A helical leucine, with an aspartate as its next neighbour, sits at the centre of the site examined here on a helix-turn-helix protein from Bacteroidota. The binder is an antibody Fv. All structures and binding effects described below come from computation, and none has been measured.

Target sequence: MTEENTFLYSIGRNIAKLRRKKGLSQLDVCAEIKMEKPNLSSIENGRQNVTSLTLLKIAKAIGVEVKEFFEI

Starting design: VH: EVQLVQSGAEVKKPGSSVKVSCKASGYTFSSYLISWVRQAPGQGLEWMGEIVPSNGSFYYAQKFQGRVTITADESTSTAYMELSSLRSEDTAVYYCARKMPMQGGLLDYWGQGTLVTVSS VL: NFMLTQPHSVSESPGKTVTISCTRSSGSIGNKPVQWYQQRPGSAPTTVIYRNSNRPSGVPDRFSGSIDSSSNSASLTISGLKTEDEADYYCQSYDFITDSLVFGGGTKLTVL

Computed backbone of the complex, before any changes:
């Protein structure tokens, strides 16, 4: 795994962890932000380098601050 | 007034397919999910899967993967559930229900149910 | 994944209080959302409690929900029991491992 892939995976796993802590399915978030499930799944599995604005959308849907996605 | 109106009862032979419709009204169809839940006679509720109507994203319970197809048509505010390779144990009332995003899986409005009878 | 176990039936007299349990088989129930649905014969389910203890508009305040972490269970309590409360009751939660909604097996409430 490259350093970049490890970084993206860490962020994606934090997104998934925070989403689950809030009791939300991937489809709940997808419905809220109008995102397709494969896209959110790709993000949560670290397969996509997303924009900061996309992270902001996800954070608002989940009810967390975007900085929490970077806390390991 | 939120309503989910389902298609009428069906009698099917084993090995065939059924497609149940669920027409939504009284709310913004694209802002909520539609879940499908079935109930065999005298039995409990069993979740089958759900869809995000605005983009067609779906997820199926493992038991039904390979046999169920859930779709939605935003232009008619209608969701569909198709179950293939029917067996007698698929005899049940099939419900559509609106799922609120962000409420931990709450199904807040239900259709009236559609009885599907599978008999030889 | 986990199961939600409910008693098959409970019964109680009008005016009394009944509690229906919903026990999670694995993993902590914690503050995880639990819904309760009422289903009268021949009808679709309706919500009586959502997210553990909230009542939808139109549901009488004699319906209440709670979580007991020590028994890993949710409870639906109906006080001032009326004959119209006779129905099947289902708890429901979300399984984050399978991304699926999970229903309890259901409890038939008889009001004698």
């Amino acid at each position: 795994m490259t350093e970049e892939n490890t970084f993206l995976y860490s962020i994606g796993r934090n997104i998934a962890k925070l989403r689950r802590k809030k009791g939300l399915s991937q489809l709940d978030v997808c419905a809220e932000i109008k995102m397709e499930k494969p896209n959110l799944s790709s993000i949560e599995n670290g397969r996509q380098n997303v924009t900061s604005l996309t992270l902001l959308k996800i954070a608002k849907a989940i009810g967390v601050e975007v900085k929490e996605f970077f806390e390991i | 007034e939120v309503q989910l109106v389902q298609s009428g009862a069906e009698v099917k032979k084993p090995g065939s397919s059924v497609k149940v419709s669920c027409k939504a009204s009284g709310y913004t169809f694209s802002s909520y999910l539609i879940s499908w839940v079935r109930q065999a006679p005298g039995q409990g509720l069993e979740w089958m899967g759900e869809i995000v109507p605005s983009n067609g994203s779906f997820y199926y319970a493992q038991k039904f993967q390979g046999r169920v197809t859930i779709t939605a048509d935003e232009s008619t505010s209608t969701a569909y559930m198709e179950l293939s390779s029917l067996r007698s144990e698929d005899t049940a009332v099939y419900y559509c229900a609106r799922k609120m995003p962000m409420q931990g899986g709450l199904l807040d409005y239900w259709g009236q149910g559609t009885l599907v009878t599978v008999s030889s | 994944n986990f199961m939600l176990t409910q008693p098959h039936s409970v019964s109680e007299s009008p005016g009394k209080t009944v509690t229906i349990s919903c026990t999670r088989s694995s993993g902590s129930i914690g503050n995880k959302p639990v819904q309760w649905y009422q289903q009268r014969p021949g009808s679709a389910p309706t919500t009586v409690i959502y997210r553990n203890s909230n009542r939808p508009s139109g549901v009488p305040d004699r319906f209440s929900g709670s979580i007991d972490s020590s028994s890993n269970s949710a409870s639906l309590t109906i006080s001032g029991l009326k004959t119209e409360d006779e129905a099947d009751y289902y708890c429901q939660s979300y399984d984050f491992i399978t991304d699926s909604l999970v229903f309890g097996g259901g409890t038939k409430l008889t009001v004698l």

Binder residues carry the prefix HC (heavy chain) or LC (light chain), and residues without a prefix belong to the target. Numbering is sequential along each chain. At the start, HC L33, HC E50, HC V52 and HC Y59 surround the leucine, L27, while HC K99 pairs with the aspartate, D28. CDR-H2 also follows the stretch from M35 to K37, and CDR-L3 meets R20 and S25. Each trial alters the best design so far, called the incumbent.

Trial 1 makes the change HC V52->L in CDR-H2, where the valine touches L27 and A31. Computed ranking against the target places the variant above the incumbent, and the change is kept. The leucine lies against C30 and A31, while HC S30 loses its backbone hydrogen bond to K34 and HC Y59 leaves L27. The longer side chain probably fits this helix well enough to offset those losses.

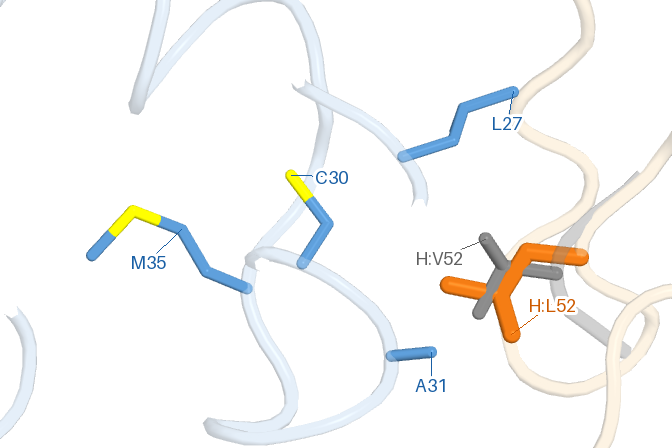
HC V52->L is shown with the old side chain in gray, the new one in orange, and target residues L27, C30, A31 and M35 in blue. Here and below, any dashes link polar atoms that lie close in one sampled model; a bond that most other predictions lack is treated as absent in the text.

In trial 2, the binder is modified through HC K99->R, at the CDR-H3 lysine that forms a salt bridge with D28. Predicted affinity rises, and the arginine is carried forward. It retains the salt bridge and adds a hydrogen bond to S25, while HC M102 gains a backbone hydrogen bond to D28. The broad guanidinium group appears to engage the aspartate and serine together in a way the lysine's amine does not.

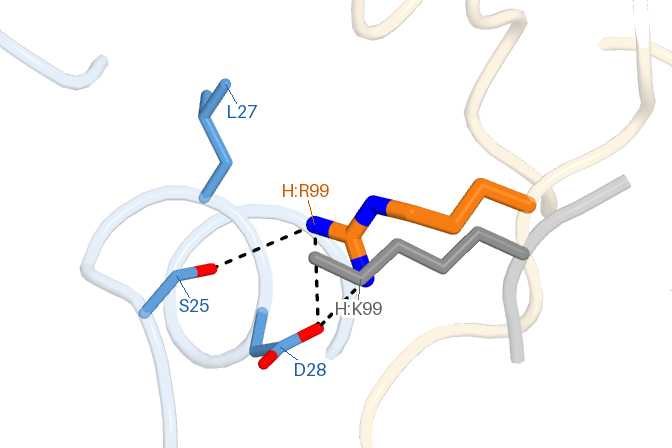
HC K99->R is shown with target residues S25, L27 and D28.

Trial 3 applies HC L52->V, restoring valine where the leucine contacts C30 and A31. The modelled interface is likely far worse than the incumbent's, so leucine stays. The valine returns to L27 and A31 without reaching C30, and HC P101 loses contact with A31. The extra reach of leucine thus seems to matter with HC R99 present as well.

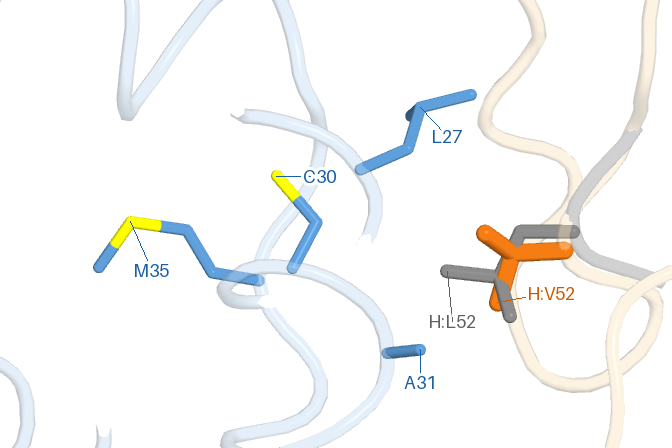
HC L52->V is shown beside target residues L27, C30, A31 and M35.

Trial 4 introduces HC S57->Q at a CDR-H2 serine that hydrogen bonds to the backbone of K37. This variant is expected to bind far less tightly than the incumbent and is set aside. Glutamine rests against L27 and N39 without that bond, and HC Y59 moves from K37 to touch L27 and hydrogen bond with Q26. The longer side chain probably places its polar group poorly for the target backbone.

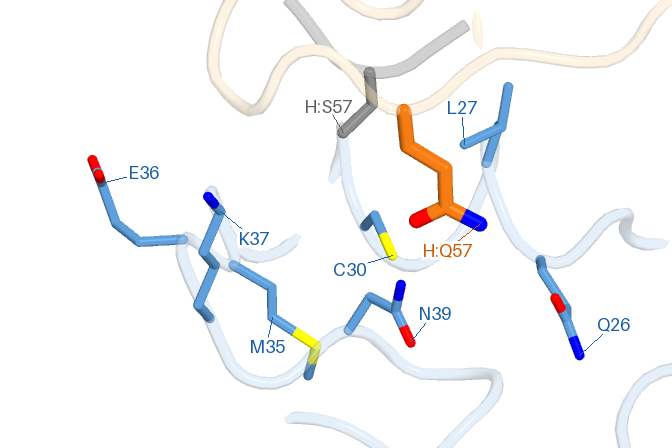
HC S57->Q is shown among target residues including Q26, L27, K37 and N39.

Trial 5 tests HC L52->A, shortening the side chain that meets C30 and A31. The takeaway is that predicted binding deteriorates sharply, and the incumbent stands. The variant cannot be placed reliably on the target, so its contacts are unknown. Taken with the valine results, this suggests that the position needs enough hydrophobic length to reach C30.

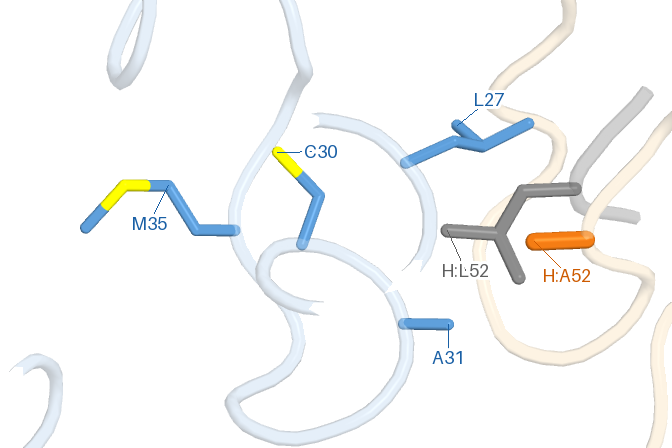
HC L52->A is shown with target residues L27, C30, A31 and M35.

Trial 6 makes the change HC L33->E in CDR-H1, where the leucine leans on L27. Following it, the target is predicted to be bound far worse than by the incumbent, and the change is dropped. No dependable bound structure emerges. A plausible cause is the cost of putting a carboxylate against a hydrophobic side chain and near the like charge of D28.

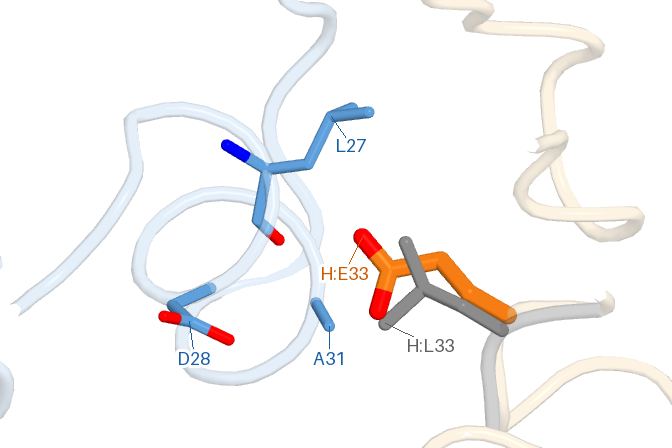
HC L33->E is laid onto the earlier design's pose, with target residues L27, D28 and A31.

Trial 7 applies HC E50->A to a CDR-H2 glutamate that also touches L27. The calculation places this variant far below the incumbent, which is retained. Its position on the target is uncertain, so no new contacts explain the result. The glutamate may help enclose L27 or support neighbouring binder side chains, roles a methyl group would fill poorly.

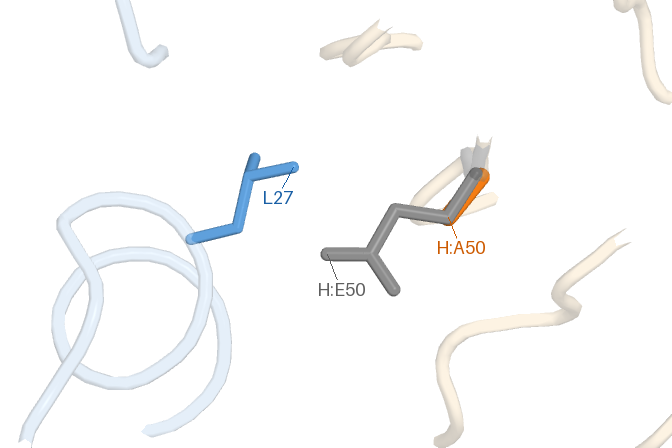
HC E50->A is laid onto the earlier design's pose, beside target residue L27.

Trial 8 modifies CDR-L3 through LC Y94->L, replacing a tyrosine that sits against S25. Computed affinity rises, and the variant becomes the incumbent. Leucine keeps the S25 contact, while LC D99 now touches S25 and hydrogen bonds to the backbone of Q26. The benefit may be indirect, with the smaller side chain letting the loop settle closer to the target.

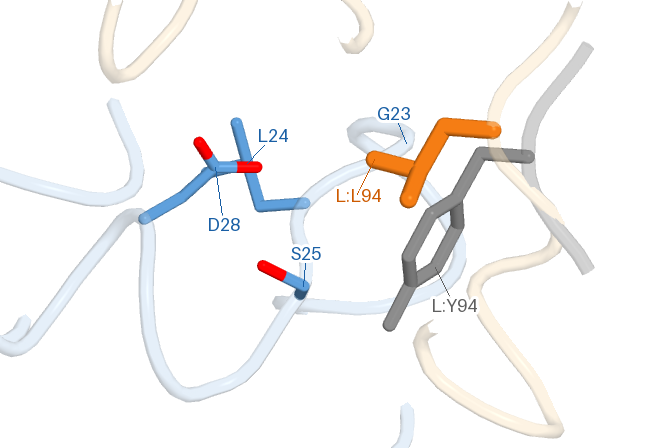
LC Y94->L is shown with target residues G23, L24, S25 and D28.

Trial 9 tests HC L33->I, exchanging the leucine next to L27 for its isomer. The predicted interface is likely worse than the incumbent's, and leucine remains. Isoleucine touches both L27 and A31, so lost contacts do not explain the decline. Its branch close to the backbone may simply fit less comfortably here.

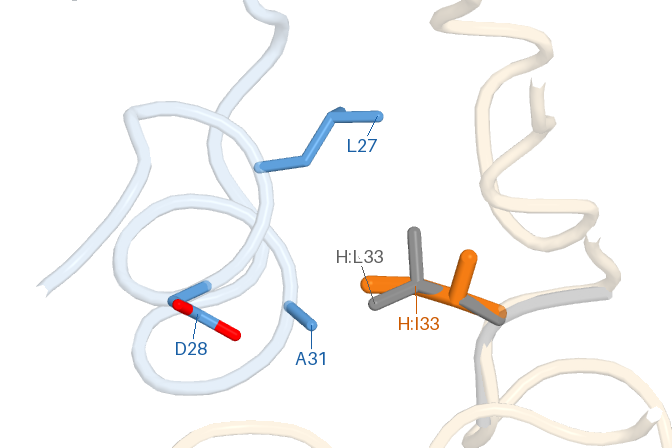
HC L33->I is shown near target residues L27, D28 and A31.

Trial 10 introduces LC D99->Y in CDR-L3, where the aspartate forms a salt bridge with R19, touches S25 and hydrogen bonds to the Q26 backbone. By prediction, the variant should bind far less tightly than the incumbent, and it is not kept. Tyrosine hydrogen bonds to R19 and lies against S25 and Q26, while HC Y59 loses contact with K37. The neutral ring apparently cannot make up for the lost charge pair and backbone bond.

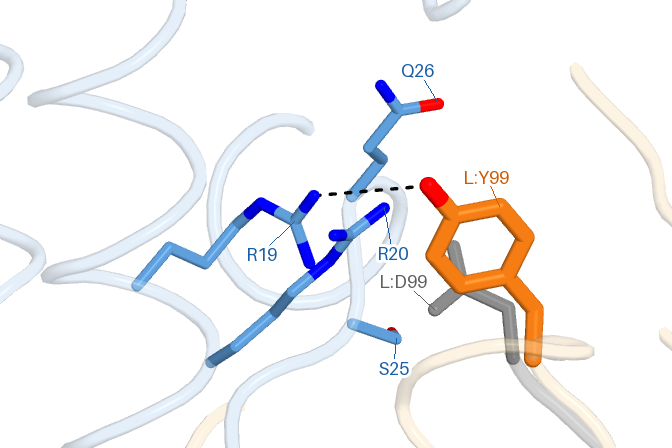
LC D99->Y is shown with target residues R19, R20, S25 and Q26.

Trial 11 applies HC R99->N to the arginine that engages S25 and D28. The upshot is a steep deterioration in modelled binding, so arginine stays. The model yields no trustworthy arrangement of the complex. Asparagine is short and uncharged, and presumably cannot replace the salt bridge that both lysine and arginine make.

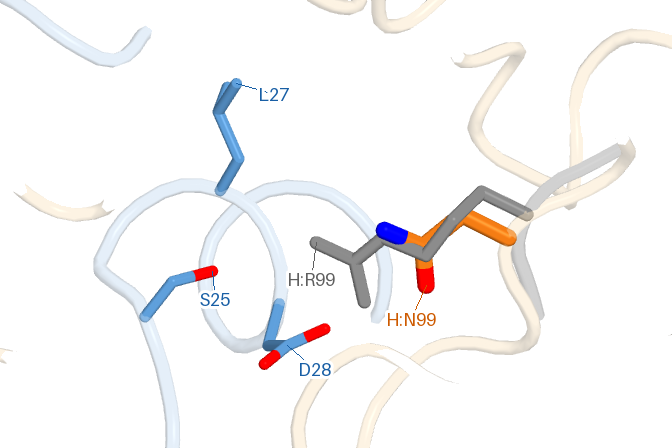
HC R99->N is shown beside target residues S25, L27 and D28.

Trial 12 makes the change LC F96->T in CDR-L3, where the phenylalanine contacts R20 and G23. After this change, the target is expected to be bound better than by the incumbent, and threonine is adopted. The residue keeps both contacts, reaches L24 and gains a backbone hydrogen bond to R20. Removing the bulky ring probably lets the main chain approach closely enough to form that bond.

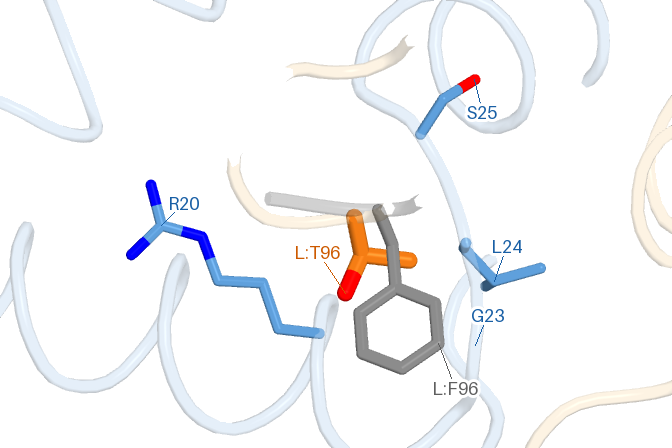
LC F96->T is shown with target residues R20, G23, L24 and S25.

Trial 13 tests LC D99->A, trimming the aspartate that engages R19, S25 and Q26. The prediction ranks it far below the incumbent, and aspartate is retained. Alanine makes no lasting contact, and LC T96 loses its backbone bond to R20, although HC Y59 gains contact with L27 and a hydrogen bond to Q26. As with tyrosine, the missing carboxylate is the likely cause.

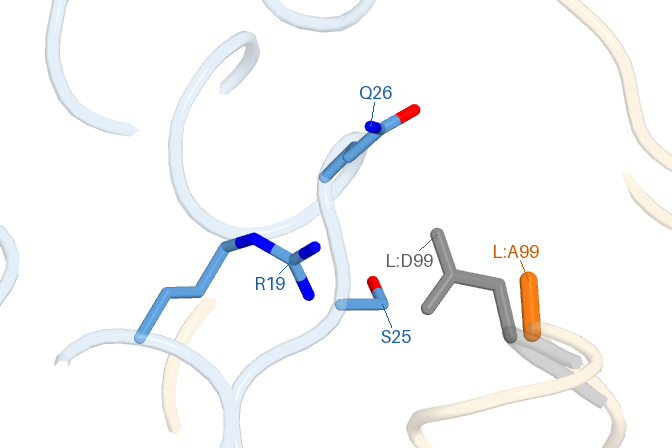
LC D99->A is shown near target residues R19, S25 and Q26.

In trial 14, the binder is altered through HC S57->T, at the serine that touches K37 and bonds to its backbone. Predicted affinity holds roughly steady, and the incumbent is unchanged. Threonine preserves the hydrogen bond and rests against E36. Set beside the glutamine result, this suggests that a hydroxyl on a short side chain is the useful feature.

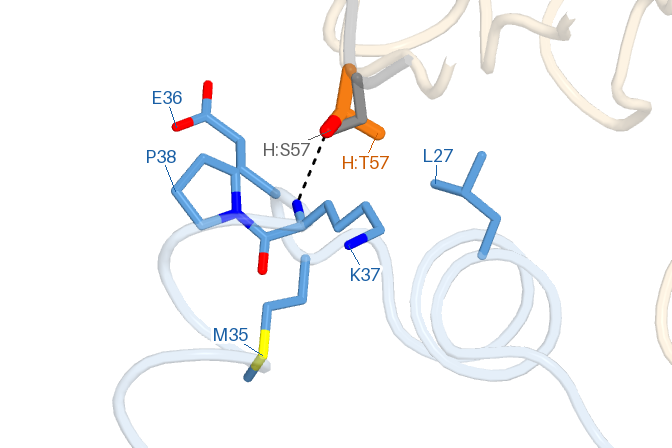
HC S57->T is shown with target residues L27, M35, E36, K37 and P38.

Trial 15 introduces LC K32->N at a CDR-L1 lysine with no persistent target contact. The computed interface is likely about equal to the incumbent's, and the change is not taken up. Asparagine only grazes G23, consistent with a peripheral position where neither residue contributes much.

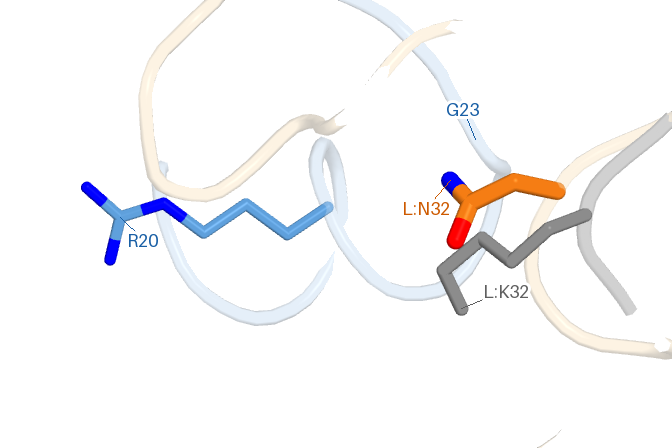
LC K32->N is shown beside target residues R20 and G23.

The best design overall is the one from trial 12, which combines HC V52->L, HC K99->R, LC Y94->L and LC F96->T. It is predicted to bind far better than the starting design, and its interface is modelled with confidence.

Final design: VH: EVQLVQSGAEVKKPGSSVKVSCKASGYTFSSYLISWVRQAPGQGLEWMGEILPSNGSFYYAQKFQGRVTITADESTSTAYMELSSLRSEDTAVYYCARRMPMQGGLLDYWGQGTLVTVSS VL: NFMLTQPHSVSESPGKTVTISCTRSSGSIGNKPVQWYQQRPGSAPTTVIYRNSNRPSGVPDRFSGSIDSSSNSASLTISGLKTEDEADYYCQSLDTITDSLVFGGGTKLTVL

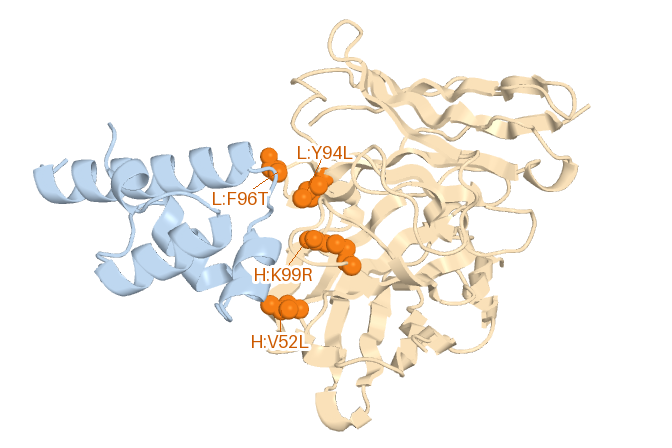
The whole final complex is shown with the target in pale blue, the binder in pale orange, and side chains that differ from the start as orange spheres.

Against this target, the predictions favor well-fitted hydrophobic side chains on the helical face formed by L27, C30 and A31. Leucine is the preferred residue among those tried at HC 33 and HC 52, and HC E50 is worth retaining beside L27. Around this patch they favor complementary charges that also form hydrogen bonds: arginine at HC 99 for D28 and S25, and aspartate at LC 99 for R19 and the Q26 backbone. Serine or threonine at HC 57 suits the K37 backbone, while leucine at LC 94 and threonine at LC 96 suit the stretch from R20 to S25 better than the aromatic residues they replace. HC N55, HC Y59, HC P101, HC M102 and LC I97 also line the interface, but their preferences are untested.

The predictions argue against shortening HC 50 or HC 52, placing an acidic or beta-branched residue at HC 33, lengthening HC 57 to glutamine, and giving up the charged side chain at either HC 99 or LC 99.